Engineer: This site on UPF0235 protein A7E75_03995, from Desulfuromonadales, mixes greasy side chains with charged ones and exposed backbone. How does a nanobody cover the former without stranding the polar groups?

Target: MSGCLTPSDAGVLLDIHVQPRASRNELAGLQGDCLKLRLTSPPVEGAANKACREFIAKLLGVAKSRVTLVSGDKSRHKRLLIEGMTVEEVRSVLS

Starting nanobody: QVQLVESGGGLVQAGDSLTLSCAASGRGFSRLNSGWFRQHPGKEREFVASITWIFGNTYYADSVKGRFTISRDDVKNMVYLQMNSLKPEDTAVYYCAARRKVLPTTKAEEWDYWGQGTQVTVSS

Structure prediction before any mutation:
């Protein structure tokens, strides 16, 4: 879990691996240095990105505007910035 | 803090159905994962079923798949275990449990809150 979280000036960077076209939405645990997220959405570029932001915001209990995609627009490996949180706060929720 | 209270246990015959309930009180239940464990005499608690709060994903021990169904009601702060086709080997004390961390686990030591347990006895 700690390998997927990186502190930054504005908050925390979270590394996620997204598996699209899954049979259900699911937080599937760790895969290497990434939080694995399975999504039912098709692998359409914008849909997966939007779903990731929404689910992570809901998971952490923060507004969607505090969760932004930093990299990985076209990749299954995505990096999100979570503003105004610490690594410890995010870790306490995830694992 | 969350307190958990189980109910609905009792004596039934093999093949019967039974529903266990778990009432949660206190703050924050809606953001906890919920689960059921059971303890056979002289054994450690074993995982039965769990349900996540964020996606409602359910997980079952192999021994109960297809027979047991976990569900939750966030309005009433209730967790349920529907047990169908009960067998004598389902006889155990059943415990409701809750977990702060969002990733699912079957390891009892990783669960934070526990009820007192309710006895289920299945006679042949």
């Amino acid at each position: 879990m700690s390998g997927c979280l990186t502190p930054s000036d504005a908050g925390v960077l979270l590394d996620i691996h997204v598996q699209p076209r899954a049979s259900r939405n699911e937080l599937a645990g760790l895969q290497g240095d990434c939080l694995k997220l399975r999504l039912t959405s098709p692998p359409v570029e914008g849909a997966a990105n939007k779903a990731c932001r929404e689910f992570i915001a809901k998971l952490l209990g923060v507004a969607k505007s505090r969760v932004t995609l930093v990299s990985g627009d076209k990749s299954r490996h995505k990096r999100l910035l979570i503003e105004g949180m610490t690594v410890e706060e995010v870790r306490s929720v995830l694992s | 803090q969350v307190q958990l209270v189980e109910s609905g246990g009792g004596l039934v015959q093999a093949g019967d159905s039974l529903t266990l309930s778990c009432a949660a009180s206190g703050r924050g239940f809606s953001r906890l994962n919920s689960g059921w464990f059971r303890q056979h005499p002289g054994k450690e608690r074993e995982f039965v079923a769990s349900i996540t709060w964020i996606f409602g994903n359910t997980y079952y021990a192999d021994s109960v798949k297809g027979r047991f169904t976990i569900s939750r009601d966030d309005v009433k702060n209730m967790v349920y275990l529907q047990m169908n086709s009960l067998k004598p080997e389902d006889t155990a004390v059943y415990y409701c449990a809750a977990r702060r961390k969002v990733l699912p686990t079957t390891k009892a030591e990783e669960w934070d809150y526990w009820g007192q347990g309710t006895q289920v006895t299945v006679s042949s």

Analyst: Both the structures and the outcomes here are computed, not measured. Numbering is sequential along each chain, with no antibody scheme. The binder's CDR2 lies against the target's Arg24 to Glu26 and the helix bearing Phe55, Lys58 and Leu59. CDR3 meets target Leu27, Gly29 and the chain's end, Val93 to Ser95.

Engineer: How do T58D, V102M and L103Q alter the interaction?

Analyst: The predicted interaction is greatly diminished. Binder Asp58 gains a salt bridge to target Arg24, but Met102 loses valine's packing on target Val93 and Leu94 and its backbone bond to Val93. Polar Gln103 gives up the contact with target Leu27. The CDR3 losses probably outweigh the new charge pair.

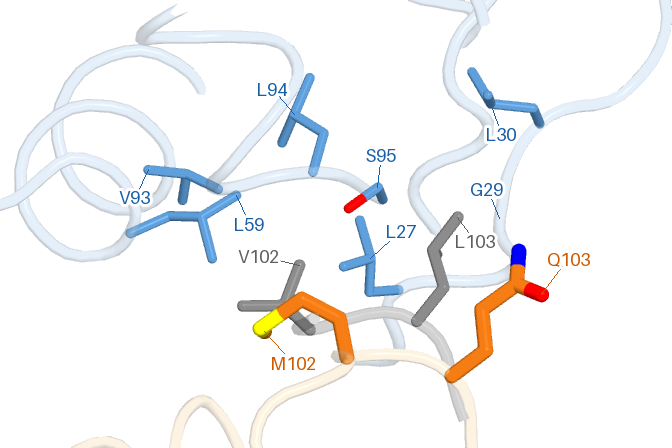
V102M and L103Q near target Leu27, Val93 and Leu94, with old side chains gray, new ones orange and target residues blue. The close-ups each come from a single predicted structure, whose polar contacts are dashed; the description keeps to bonds found in a majority of the models.

Engineer: If N57E, Y59R and K101Q were made, would binding suffer?

Analyst: Yes, predicted binding suffers badly, with no reliable placement of the binder. The replaced residues hydrogen-bond to the target: Asn57 to the Asn25 backbone, Tyr59 to Glu26, Lys101 to the Ser95 backbone. Any of them could matter. The start remains the working design.

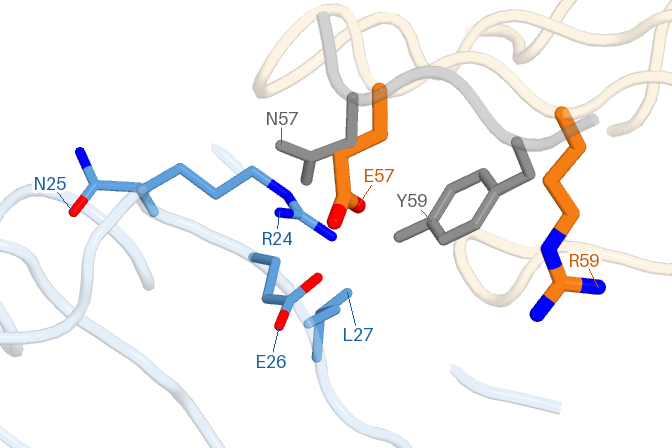
N57E and Y59R beside target Arg24, Asn25 and Glu26.

Engineer: Would G56L, T58P and P104F likely compromise the hold?

Analyst: Unlikely; the modelled hold tightens, and this becomes the working design. Binder Leu56 and Phe104 make no lasting contact, and Pro58 only grazes target Arg24, as threonine does. Binder Val102 gains a backbone bond to target Leu94, while binder Phe55 leaves target Leu37. The benefit may be indirect, through loop shape.

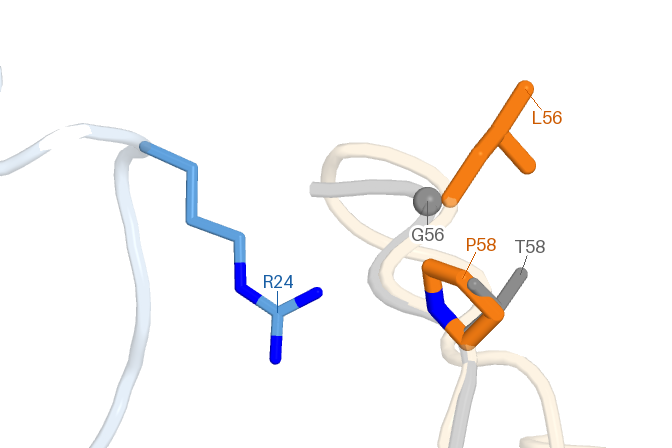
T58P and G56L with target Arg24.

Engineer: Does the W53D, F55H, R99H variant hold on as well as before?

Analyst: No, it is predicted to hold far less well, and its position is uncertain. Binder Trp53 normally covers target Lys58 and Leu59, and binder Phe55 meets target Asn25 and Phe55. More polar replacements plausibly suit that surface poorly. Binder Arg99 only brushes target Ser95.

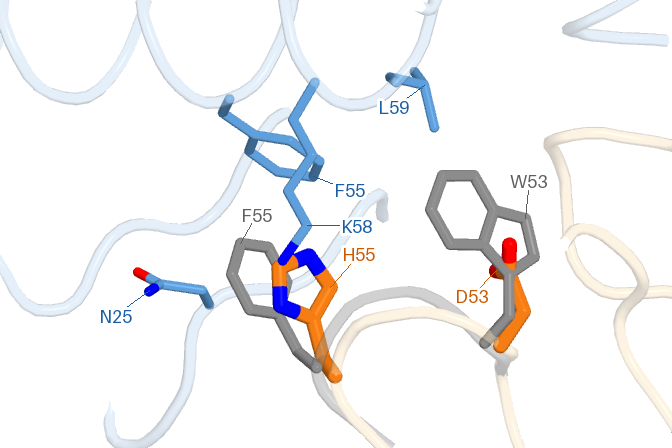
F55H and W53D laid onto the earlier design's pose, near target Phe55, Lys58 and Leu59.

Engineer: What do I54L, F55Y and K101S do to the interaction?

Analyst: The computed interaction is enhanced, and all three carry forward. Binder Leu54 keeps isoleucine's packing on target Phe55, Lys58 and Leu59, and Tyr55 keeps the ring against target Asn25 and Phe55. Ser101 adds a hydrogen bond to the target's Ser95 backbone, though binder Val102 loses its bond to target Leu94. No one mutation can take the credit.

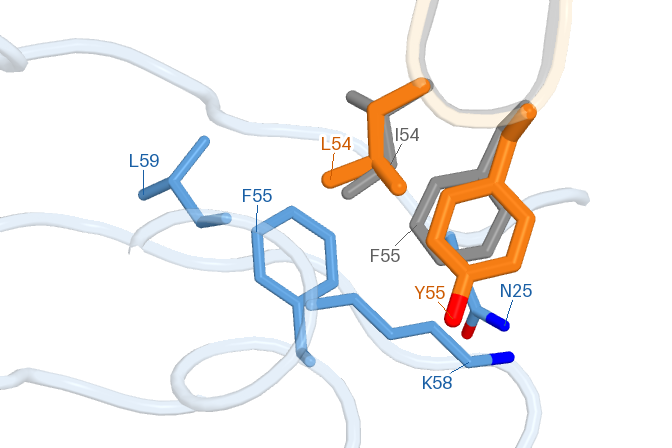
I54L and F55Y against target Asn25, Phe55, Lys58 and Leu59.

Engineer: Would binding suffer with L54S, Y55W and V102A?

Analyst: Yes, predicted binding falls sharply. Binder Ser54 trades leucine's packing for a backbone hydrogen bond to target Lys58, and Ala102 no longer reaches target Leu27 or Leu94. Trp55 adds contact with target Lys58, apparently too little to repay shrinking two hydrophobic side chains.

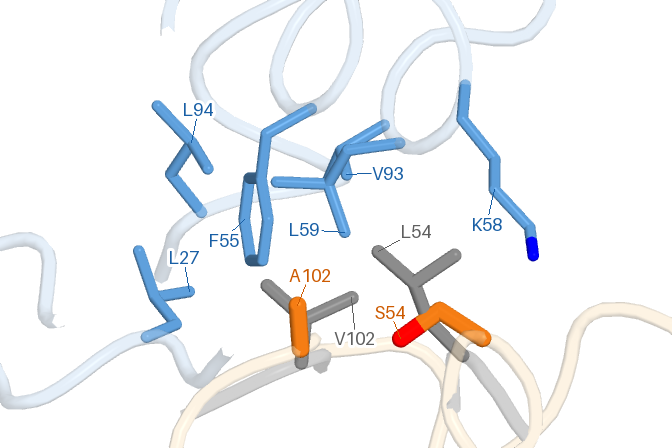
V102A and L54S near target Leu27, Phe55, Leu59 and Leu94.

Engineer: Is A108P likely to compromise the hold?

Analyst: Unlikely; the predicted hold stays about the same. Neither alanine nor proline at this CDR3 position steadily touches the target. The working design keeps alanine.

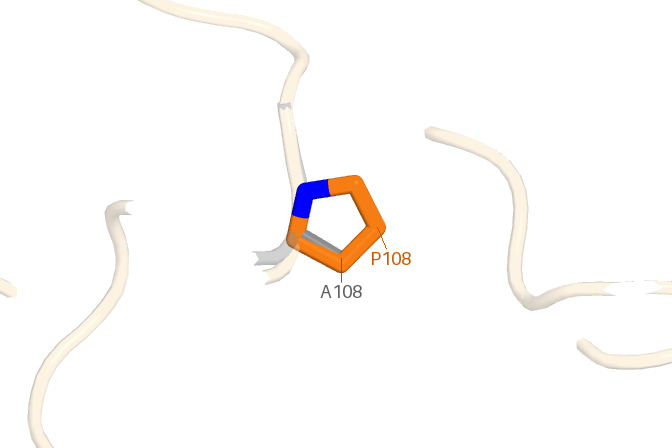
A108P, with no target residue close enough to draw.

Engineer: Does the N57T, P58Q, V102Y variant hold on as well?

Analyst: No, the model has it holding less well. Binder Thr57 and Gln58 preserve the hydrogen bonds to target Asn25 and Arg24. Tyr102 reaches target Phe55 but gives up valine's packing on target Val93 and Leu94, so the ring may fit this hollow poorly.

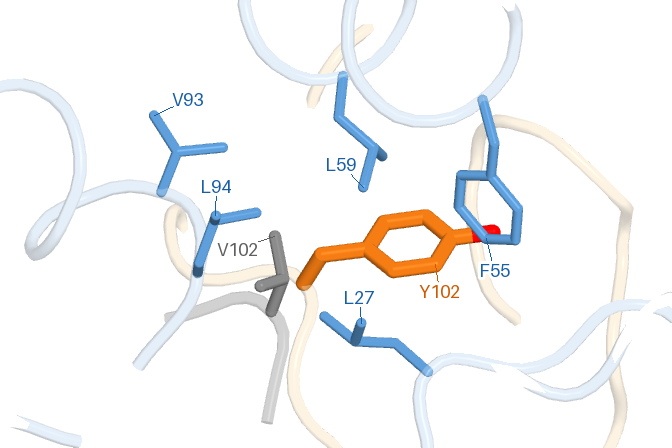
V102Y among target Leu27, Phe55, Leu59, Val93 and Leu94.

Engineer: How do Y55N, N57L and R100G change the interaction?

Analyst: It is greatly diminished in the prediction, which finds no dependable arrangement. Binder Asn55 has no ring to lay on target Phe55, and Leu57's side chain cannot hydrogen-bond to the target's Asn25 backbone. Arg100 only skims target Val93, though glycine could loosen CDR3.

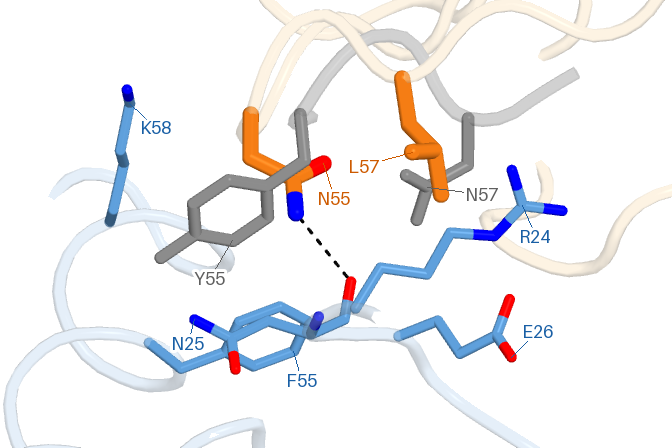
Y55N and N57L near target Arg24, Asn25 and Phe55.

Engineer: If W53F, P58S and S101D were made, would binding suffer?

Analyst: Yes, severely by the prediction, and the docking is unreliable. Binder Phe53 offers less surface for target Leu59, Ser58 lacks proline's stiffness beside target Arg24, and Asp101 cannot donate serine's hydrogen bond to the target's Ser95 backbone. Their effects can't be separated.

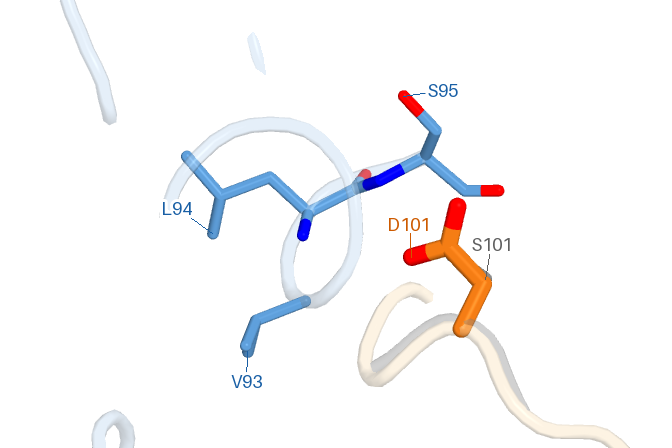
S101D laid onto the earlier design's pose, beside target Val93, Leu94 and Ser95.

Engineer: Would S101T compromise the hold?

Analyst: Unlikely; the hold is predicted to tighten, and this is the new working design. Binder Thr101 drops serine's hydrogen bond but packs on target Val93 and Leu94 as well as Ser95. Binder Val102 and Leu103 both gain backbone bonds to target Leu94. The added methyl group seems to seat CDR3 against the target's tail.

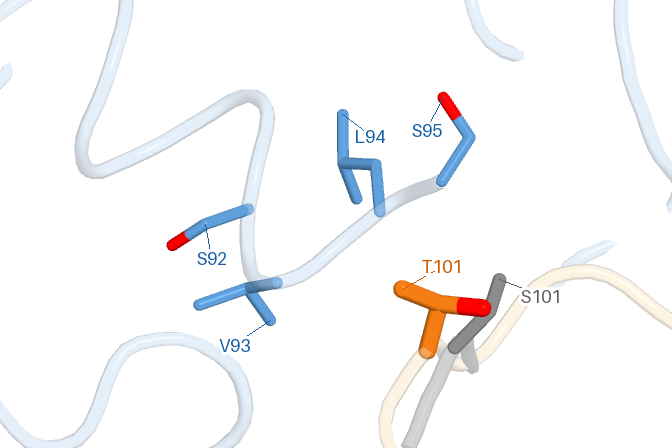
S101T with target Val93, Leu94 and Ser95.

Engineer: Does the P58L, R100K, L103Y variant hold on as well as that?

Analyst: No, its computed hold is far weaker. Binder Leu58 keeps the backbone bond to target Arg24, and Lys100 makes no stable contact. Tyr103 reaches target Leu35, but binder Thr101 comes off target Val93 and Leu94, and Val102 loses its bond to Val93. The larger ring may displace the loop.

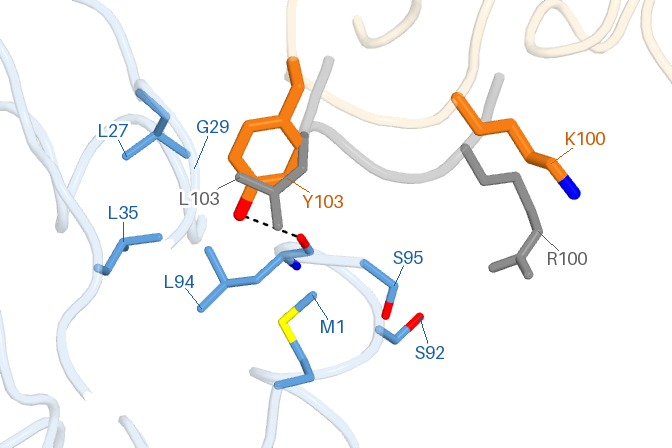
L103Y and R100K near target Leu27, Gly29, Leu35 and Leu94.

Engineer: How does Y55Q alter the interaction?

Analyst: The predicted interaction is greatly diminished, with no trustworthy binding position. This mutation stands alone, which suggests that flexible, polar glutamine cannot replace the binder's flat ring against target Asn25 and Phe55.

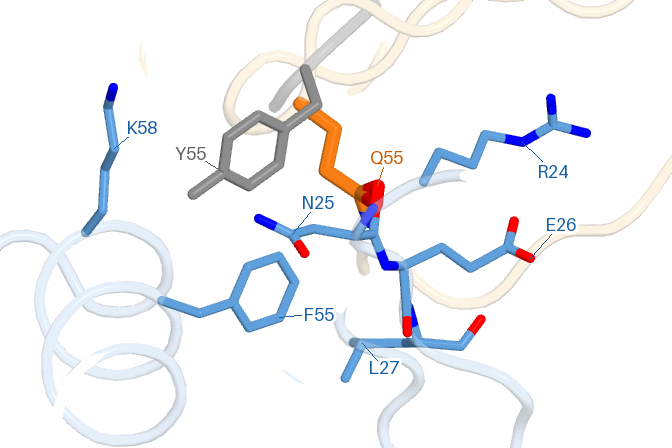
Y55Q near target Asn25, Phe55 and Lys58.

Engineer: With Y55F, Y59R and L103R, would binding suffer?

Analyst: Yes, modelled binding drops steeply and the complex is uncertain. Earlier working designs tolerate phenylalanine at binder position 55, so the arginines are likelier causes. One replaces Tyr59, which packs on target Arg24 and bonds to Glu26; the other puts charge where Leu103 meets target Leu27 and Leu94.

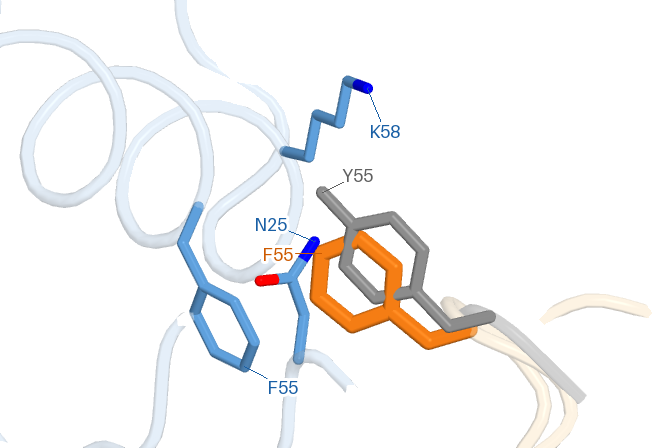
Y55F laid onto the earlier design's pose, near target Asn25 and Phe55.

Engineer: Would L103S likely compromise the hold?

Analyst: Yes, the predicted loss is large. Binder Leu103 packs on target Leu27, Gly29 and Leu94, whereas serine keeps no steady contact. Binder Thr101 also loses packing, and Val102 its bond to target Val93, so leucine appears to anchor its neighbors.

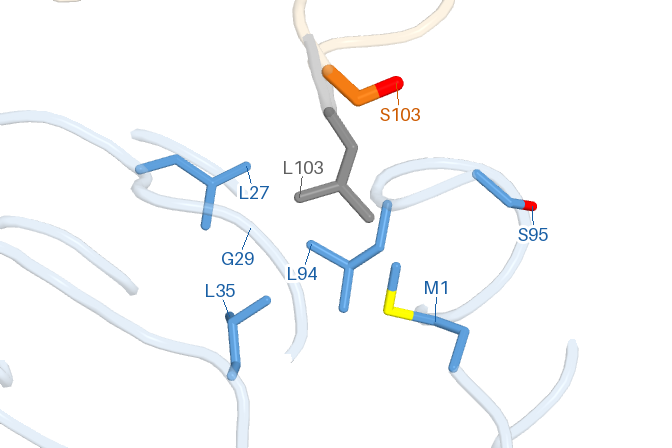
L103S near target Leu27, Gly29 and Leu94.

Engineer: Does the W53V, N57D, T101L variant still hold on as well?

Analyst: No, it is expected to hold far less well, and no convincing placement emerges. Binder Val53 may fall short of target Leu59, Asp57 brings negative charge near target Glu26, and Leu101 could crowd the target's tail. Each is only a candidate explanation.

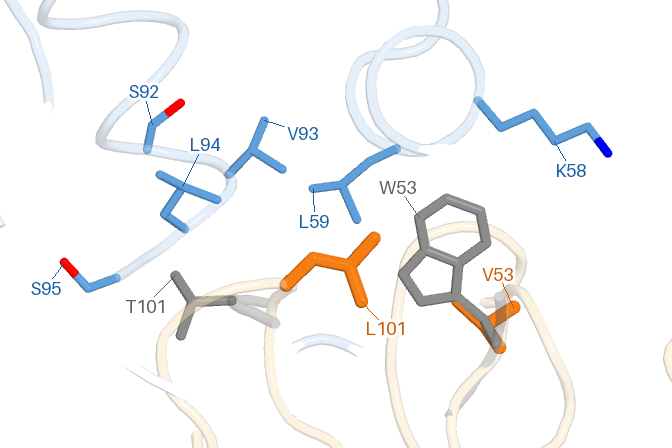
T101L and W53V laid onto the earlier design's pose, near target Leu59, Val93 and Ser95.

Engineer: What does L54F do to the interaction?

Analyst: The computed interaction is much diminished. Like leucine, binder Phe54 packs on target Phe55, Lys58 and Leu59. Yet over in CDR3, Val102 and Leu103 lose their backbone bonds to target Leu94. Extra bulk at the helix may tilt the whole binder.

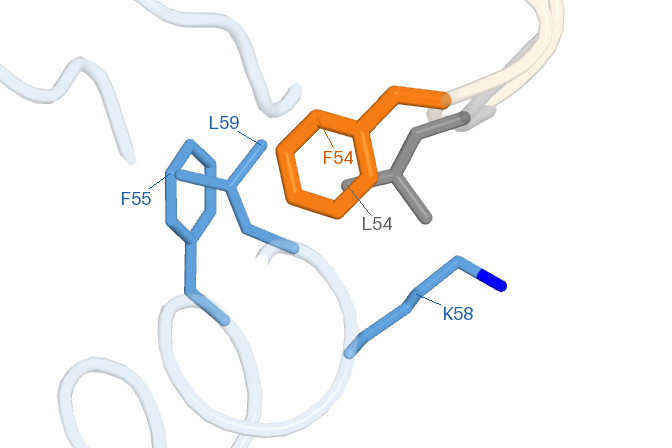
L54F against target Phe55, Lys58 and Leu59.

Engineer: If Y55F, R100H and L103V were made, would binding suffer?

Analyst: Yes, predicted binding suffers heavily, with the binder's position unresolved. Binder Phe55 keeps the ring, and Arg100 has little contact to lose. Valine at 103 may be too short to reach target Leu27 and Gly29, though that isn't isolated.

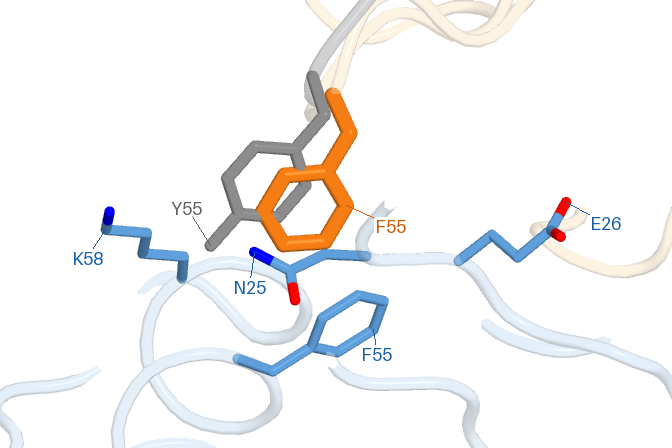
Y55F laid onto the earlier design's pose, beside target Asn25, Glu26 and Phe55.

Engineer: Which design is best overall?

Analyst: The one carrying I54L, F55Y, G56L, T58P, K101T and P104F. It is predicted to bind far better than the start, with a confidently modelled interface.

Its sequence: QVQLVESGGGLVQAGDSLTLSCAASGRGFSRLNSGWFRQHPGKEREFVASITWLYLNPYYADSVKGRFTISRDDVKNMVYLQMNSLKPEDTAVYYCAARRTVLFTTKAEEWDYWGQGTQVTVSS

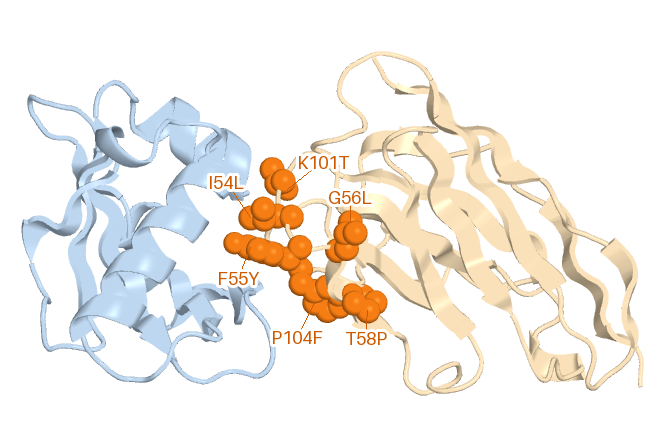
The whole final complex, with the target pale blue, the binder pale orange and side chains that differ from the start as orange spheres.

Engineer: So what does this target want from a binder?

Analyst: The predictions favor closely fitted hydrophobic side chains, bordered by hydrogen bonds. In CDR2, that means leucine at 54 against the target's helix and an aromatic ring at 55 on target Phe55. Trp53 covers target Leu59, while Asn57, Pro58 and Tyr59 engage target Arg24 to Glu26, though none of these four is tested alone. In CDR3, they favor small, branched Thr101 and Val102 followed by Leu103, packing around target Leu27, Val93 and Leu94 and pairing backbone with the target's tail.

They disfavor extra bulk at binder position 54, losing the ring at 55 and a small polar residue at 103. Designs that resize 102 or put other residues at 103 also fare worse, though alongside other mutations. A new salt bridge or wider contact does not appear to repay unseating CDR3.